A tyrosine stands on one helix of this tetratricopeptide repeat protein from Rhodobacterales, with a lysine one turn away. Around it lie a hydrophobic patch, an acidic stretch and a pair of histidines, and the binder facing them is a nanobody (VHH). All structures and effects described here come from a structural model, so they are plausible predictions that no experiment has checked.

Target sequence: MLRTLVRATAVFLVMALPAAAQDTGVDEEMQQIATAVEGLHEKAEAGNAKAAFYLSSLYHVGMFVSPDRQKAIDYLQAASDGGDPDGQYYLGLHHINGVDMERDVEAGTELIRAAAEAGHHAAKIAVEQHLDK

Starting nanobody: QVQLVESGGGSVQPGESLRLSCQASGRIFRFFYMAWYRQAPGKQRELVARISLFGVTEYGDSAWGRFTISRDNTRNTVYLQMTSLNVEDTAVYYCNGEDLGGGGGRGGDDYWGRGTQVTVSS

Modelled complex:
């Protein structure tokens, strides 16, 4: 088989070919992930609010991208503006708690109410238990 | 192309449990936003549960506290563990997935299974 012949040759290049095959496999998976992240950016920029919410999460934790708090907030804002209930709920919490922005309870409350109207369960509980009392 | 196939439906008595599975075929599952919906006779389709690529979950009003959504990215599978079932849970349950890593325009990568029947009767 071709891989067997490459391995036999790699006994003379023993430090290279089995590792190169494993490195090639990792490179292919990383390229597939990079392509998917690029696709996620395209969808978000085309107005997919869920894609924007996921990008916000990726930039927040630095998964598959370098962490970037400003990009995380910008994409969270885009998700919220696009009507994604998760985006509205979490942006609302950021406003209420002053996380990565100045505290604004009124803006945060409006966003949590919007998420509740869109069917977000945790937002509905928040409205019932904390906001409309 | 991506196909979603539900399984695990059936008939049970009130108070019993069921576990639904949804197997996805095709593209990189880890970038799918996954959900379960249900539709009872004469009612509109409603969200039961959803799960993000990071495992963040959200539950509809009817499911909260009784149902658990989970995913296994190595098996390309999403699950719905249903407990304390009652007759109002009788519905067709649909697996839904949106491939957020597929690129292109705003939409167009939203996939639905054919559904699996869950019947709760005394």

Numbering runs sequentially along each chain, without an antibody numbering scheme. The tyrosine is target Y54 and the lysine is target K50. At the start, the nanobody's CDR1 loop reaches the hydrophobic patch at target A36, V37 and F64. CDR2 spans from target Y54 to D86 and H121, and the glycine-rich CDR3 runs along target residues 40 to 54. Substitutions are always in the binder, and each variant is compared with the current lead, initially the starting design.

## Variant 1: E58→L and R106→G

Together, E58→L in CDR2 and R106→G in CDR3 are predicted to weaken binding. In the lead, binder E58 rests on target H120 and H121 and hydrogen-bonds to the H121 backbone, though it sits near the like charge of target D86. Binder R106 lies along target A46, G47 and N48, hydrogen-bonding to the last two. The variant has no reliable pose, and either substitution could be responsible.

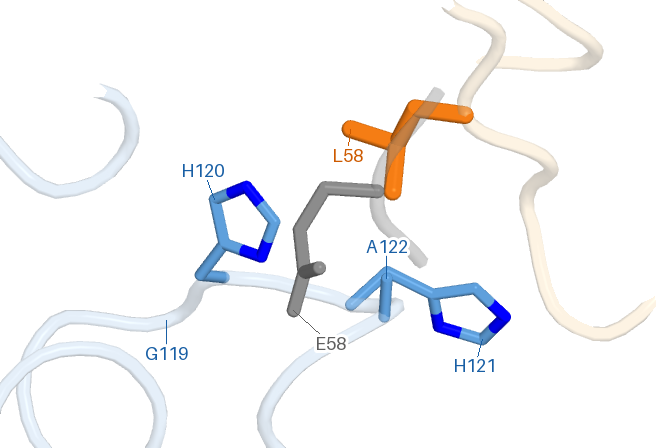
E58→L near target G119, H120 and H121, with the old side chain in gray, the new one in orange and target residues in blue. Here and below, any dashes link polar atoms that lie close in one sampled model; only those that persist from model to model count as bonds in the text.

## Variant 2: L100→A

Shortening this CDR3 side chain with L100→A is predicted to weaken binding. The leucine nestles among target L40, K50, A51 and Y54, and with alanine the model cannot place the nanobody confidently. A lone methyl group probably covers too little of this surface.

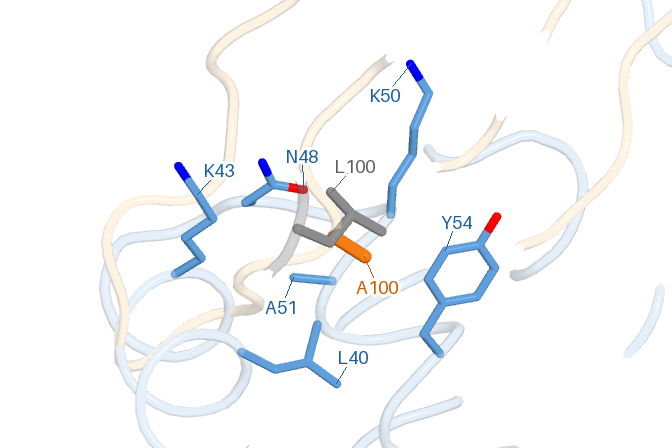
L100→A, overlaid on the lead's pose, among target L40, K50, A51 and Y54.

## Variant 3: Y33→R and G105→A

Weaker binding is predicted for Y33→R in CDR1 combined with G105→A in CDR3. Binder Y33 leans on target K50 and hydrogen-bonds to target D86, while binder G105 only grazes target K43 and A46. No dependable pose emerges. Arginine beside a lysine could be repulsive, but alanine might also restrict the loop, and the effects cannot be separated.

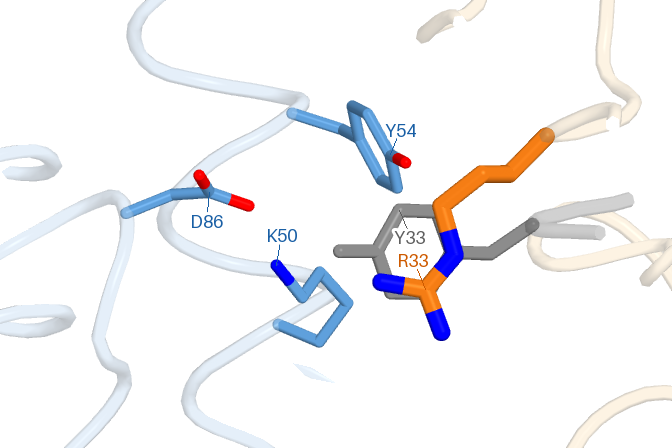
Y33→R beside target K50, Y54 and D86.

## Variant 4: I28→Q and G103→S

The pairing of I28→Q in CDR1 with G103→S in CDR3 is predicted to weaken binding. Binder I28 lies against target Q32, and the backbone of binder G103 hydrogen-bonds to target K43. The variant's placement is uncertain. The cost could come from losing nonpolar contact or from losing backbone shapes that glycine adopts easily.

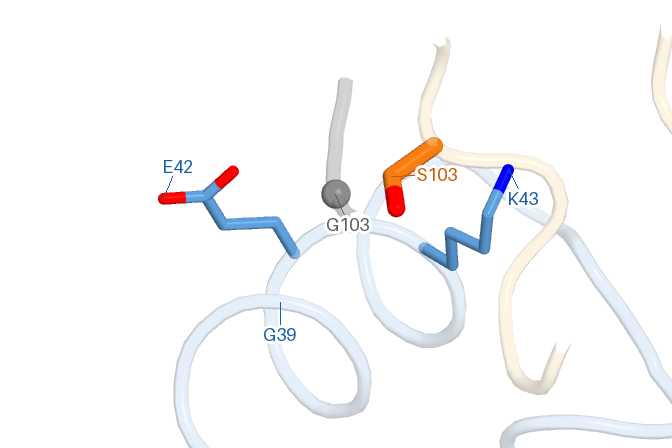
G103→S, overlaid on the lead's pose, near target G39, E42 and K43.

## Variant 5: L53→N

In CDR2, L53→N is predicted to weaken binding. The leucine sits against the ring of target Y54, and with asparagine no convincing complex forms in the model. The amide may suit this spot poorly, though there are no new contacts to show why.

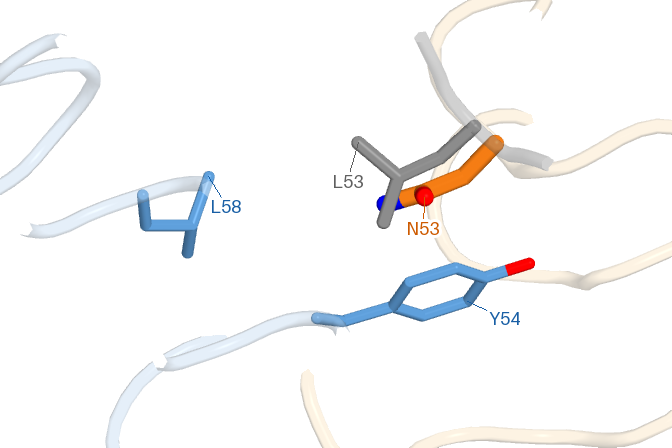
L53→N, overlaid on the lead's pose, beside target Y54 and L58.

## Variant 6: F31→N

Predicted binding weakens with F31→N in CDR1. The phenylalanine covers target A36, V37 and F64, and the asparagine variant does not settle into a trustworthy pose. These target side chains offer an amide no hydrogen-bond partner, so a large nonpolar group is probably the better match.

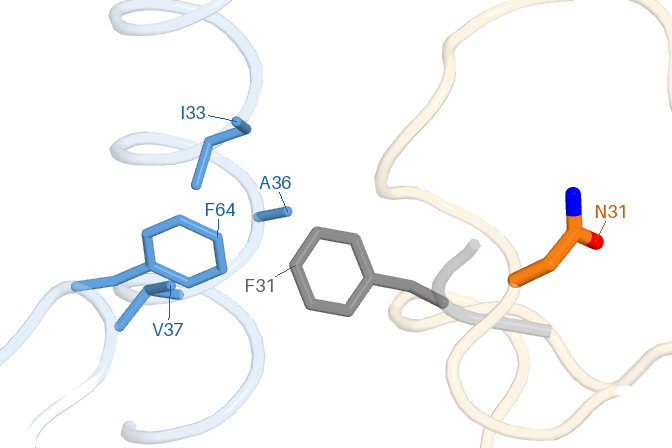
F31→N at the patch formed by target I33, A36, V37 and F64.

## Variant 7: Y33→D and R50→E

Introducing Y33→D in CDR1 and R50→E in CDR2 leaves predicted binding about the same, so the lead stands. Where the tyrosine touched target K50 and D86, binder D33 forms a salt bridge with K50 and both touches and hydrogen-bonds to target Y54. Binder E50 gives up the arginine's salt bridge with target D86 and finds no stable partner. Other contacts fade too, including the hydrogen bond from binder E98 to target N48. Gains and losses appear to cancel.

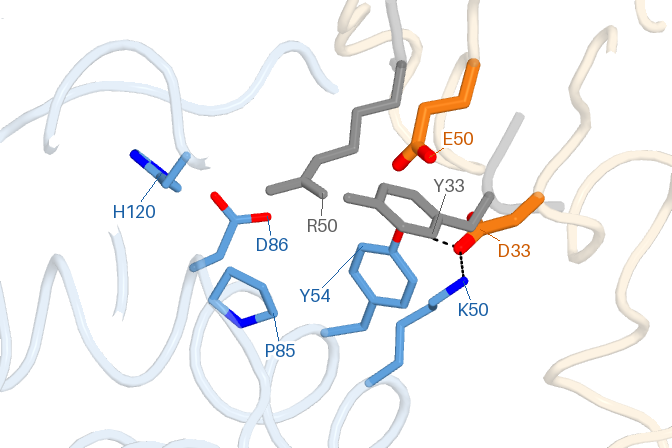
Y33→D and R50→E near target K50, Y54 and D86.

## Variant 8: Y33→T

On its own, Y33→T is predicted to weaken binding. The tyrosine's contacts with target K50 and D86 give way to an unresolved pose. Tyrosine can lie against the lysine and aspartate can pair with its charge, whereas short, neutral threonine probably does neither well.

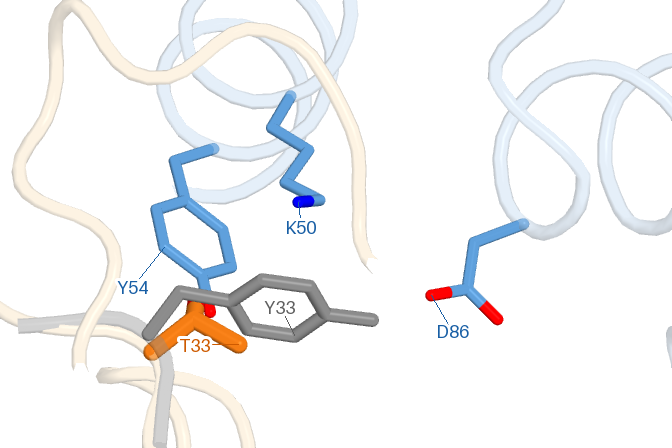
Y33→T, overlaid on the lead's pose, near target K50, Y54 and D86.

## Variant 9: L100→Y

With L100→Y, predicted binding is essentially unchanged, and the substitution is not kept. The tyrosine retains the leucine's contact with target L40 but not those with K50, A51 and Y54, and the nanobody shifts. Binder F32 and E98 now reach target Y54, while binder F31 leaves target A36 and V37. Taken with the alanine result, this suggests that position 100 needs bulk, but that a larger ring merely rearranges the interface.

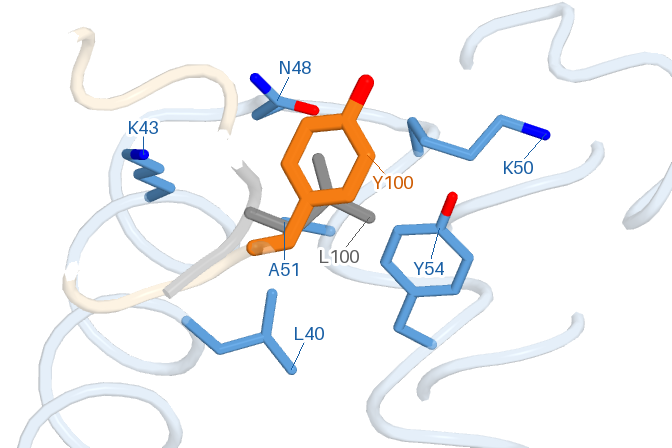
L100→Y among target L40, K50, A51 and Y54.

## Variant 10: Y59→N

The CDR2 substitution Y59→N has little effect on predicted binding and is set aside. The tyrosine only brushes target H121, and the asparagine makes no lasting contact. Some contacts elsewhere come and go, but this side chain seems to contribute little.

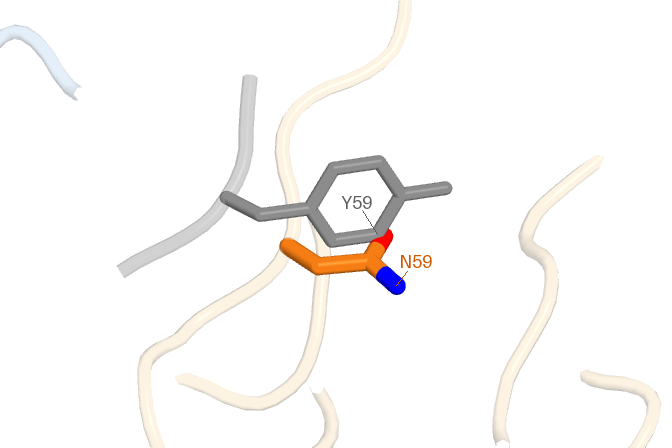
Y59→N, with no target residue close enough to be drawn.

## Variant 11: R30→M and V56→S

Combining R30→M in CDR1 with V56→S in CDR2 is predicted to strengthen binding, and both pass into the new lead. Position 30 trades a salt bridge with target E29 for methionine contact with target F64, extending the nonpolar cover of that patch. Binder V56 hardly reached target Y90, whereas the serine hydrogen-bonds to target D86, a bond that binder Y33 now loses.

Nearby, binder T57 gains a backbone-to-backbone hydrogen bond with target H121, and binder E58 meets target G119. Against that, binder F54 leaves target L58 and M63, and binder R50 approaches the like charge of target K50. Both new side chains suit their surroundings, but neither can be credited alone.

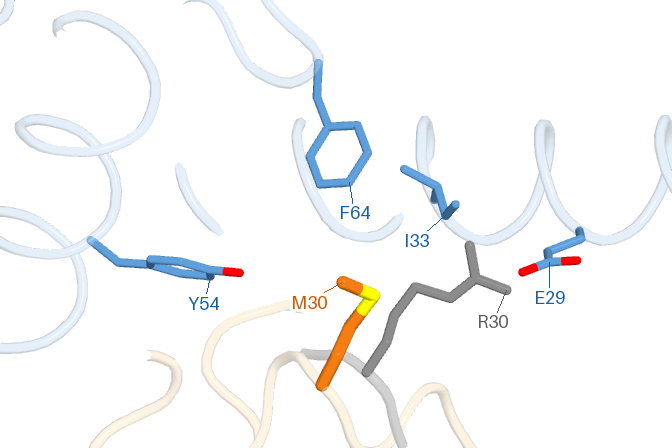
R30→M near target E29, I33, Y54 and F64.

## Variant 12: L53→Y and G101→S

Predicted binding holds level with L53→Y in CDR2 and G101→S in CDR3, so neither is carried forward. The tyrosine rests on target Y54 as the leucine did. The serine touches target A36, where glycine only skimmed the helix. New hydrogen bonds, including one from the binder M30 backbone to target Y54, bring no net benefit.

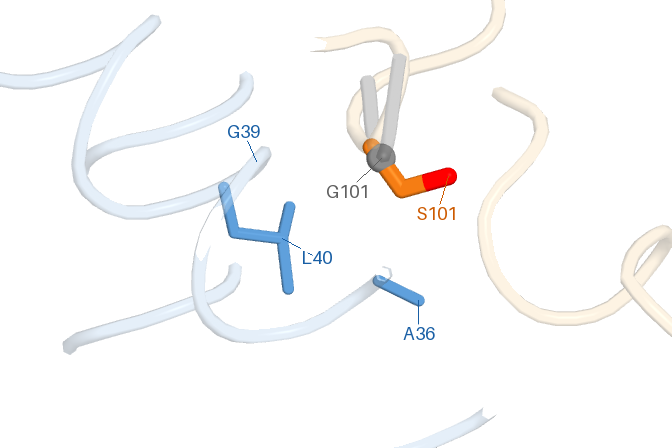
G101→S against target A36, G39 and L40.

## Variant 13: L53→S

The single substitution L53→S is predicted to strengthen binding and joins the current lead. Serine still touches target Y54, and the binder M30 backbone gains a hydrogen bond to that tyrosine. The contacts do not fully explain the gain, since the same bond appeared in variant 12. Serine's small size may help the loops settle, but polarity alone is unlikely to be the reason, given how asparagine fared in the starting design.

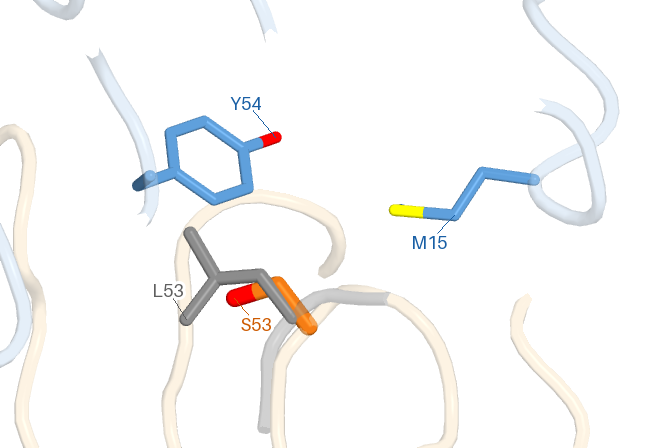
L53→S beside target M15 and Y54.

## Variant 14: Y59→R

Y59→R makes no appreciable difference to predicted binding, and the tyrosine stays. In this lead it touches target H121 and forms a backbone-to-backbone hydrogen bond with target G119. Arginine keeps the bond but loses the H121 contact, as does binder W64 in the framework. As with asparagine earlier, the side chain's identity seems to matter little.

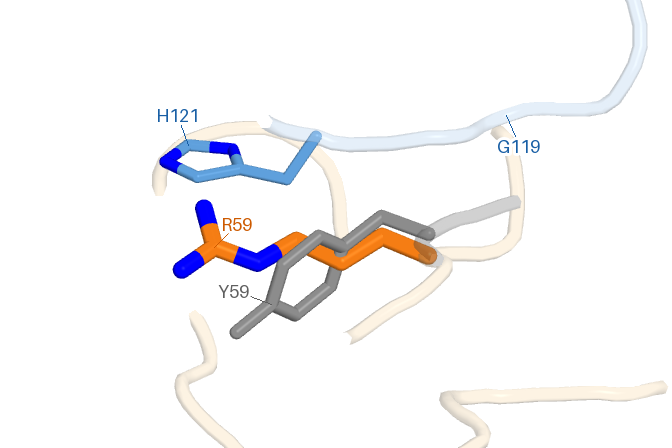
Y59→R near target G119 and H121.

## Variant 15: S56→W

S56→W is predicted to weaken binding sharply. The serine's hydrogen bond to target D86 disappears, and the tryptophan lies against target A8, T9 and Y90 instead. Binder T57 also loses its backbone bond to target H121. A new salt bridge between binder D61 and target K124 does not compensate. The large ring probably disturbs the close fit of CDR2.

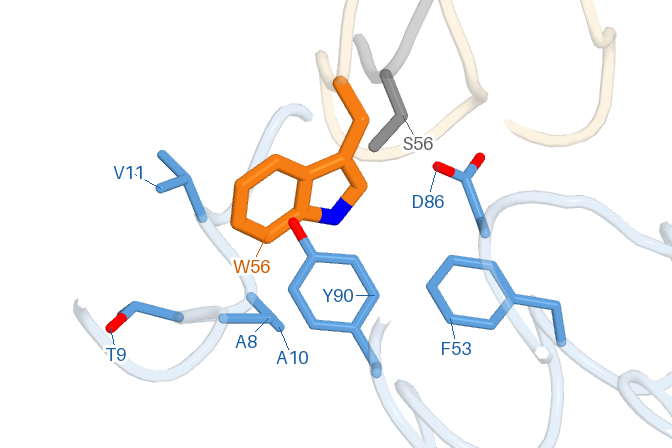
S56→W among target A8, T9, D86 and Y90.

## Variant 16: G101→H

A large drop in predicted binding follows G101→H. The glycine lightly touches target T35, A36, G39 and L40, and with histidine the model finds no credible arrangement. CDR3 probably passes so close to this helix that serine fits, as in variant 12, but a ring does not.

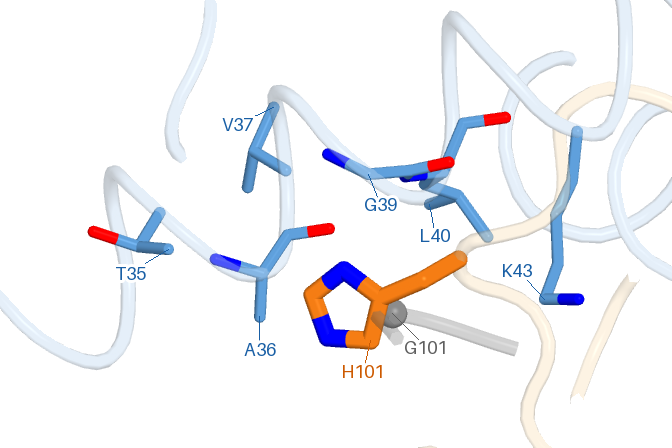
G101→H, overlaid on the lead's pose, near target T35, A36, G39 and L40.

## Variant 17: F54→R

In CDR2, F54→R is predicted to weaken binding greatly. In the current lead, the phenylalanine lies among target F12, M15, Y54 and S57, and the arginine variant has no well-defined pose. Putting a charge in these uncharged, largely nonpolar surroundings is likely to be costly.

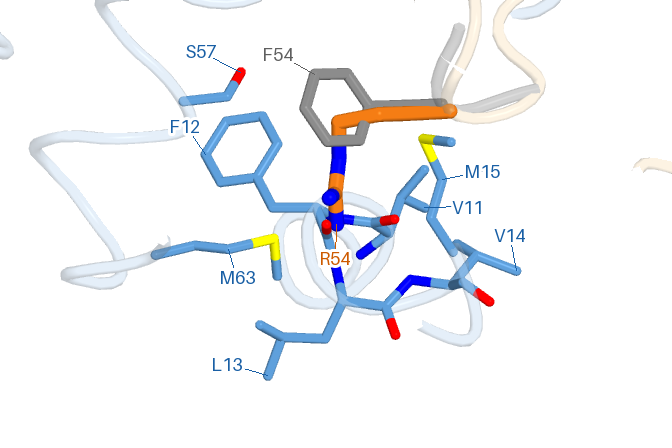
F54→R, overlaid on the lead's pose, near target F12, M15, S57 and M63.

## Variant 18: E58→L

Made alone, E58→L is predicted to strengthen binding and is kept. The glutamate touched target P85 and G119, and leucine adds A118 and H120 to these. Binder R50 gains salt bridges with target D84 and D86 and lies against target K50, while binder D109 loses some contact with target K43. A neutral, nonpolar side chain plausibly fits better beside this acidic stretch. The result casts suspicion on R106→G in variant 1, although the lead has changed since then.

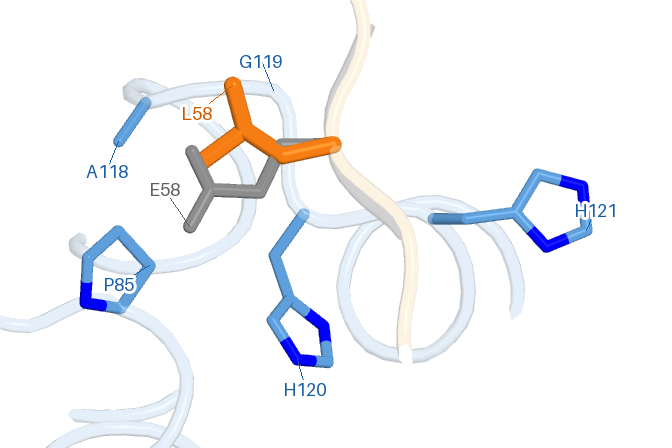
E58→L against target P85, A118, G119, H120 and H121.

## What this target wants

The best design carries R30→M, L53→S, V56→S and E58→L. It is predicted to bind far more strongly than the starting nanobody, with moderate confidence in the modelled interface.

Final nanobody: QVQLVESGGGSVQPGESLRLSCQASGRIFMFFYMAWYRQAPGKQRELVARISSFGSTLYGDSAWGRFTISRDNTRNTVYLQMTSLNVEDTAVYYCNGEDLGGGGGRGGDDYWGRGTQVTVSS

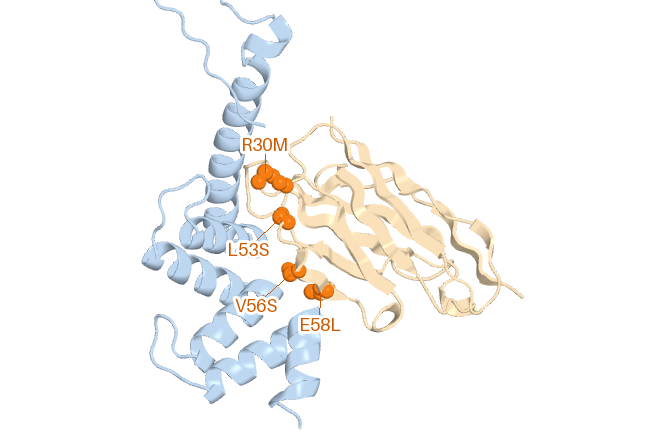
The whole final complex, with the target in pale blue, the binder in pale orange and the side chains that differ from the start as orange spheres.

The predictions favor nonpolar cover around target Y54 and the neighbouring patch. Binder F31 and F54 provide aromatic rings, L100 provides bulk against target K50 and Y54, and M30 reaches target F64. Serine is the best residue tried at binder position 53. Position 33 does well with a side chain that engages target K50, either tyrosine or, alongside R50→E, aspartate.

Near target D84 and D86, the model favors a small hydrogen-bond donor at binder position 56 and leucine at 58, with binder R50 supplying the opposite charge. Binder positions 57 and 59 bond through their backbones, and the side chain at 59 is forgiving. In CDR3, binder E98 and D109 pair with target K50 and K43, while G103 and R106 hydrogen-bond along the same stretch, though none of these was tested alone.

The predictions argue against large rings at binder positions 56 and 101, arginine at 54, asparagine at 31 or 53, threonine at 33 and alanine at 100.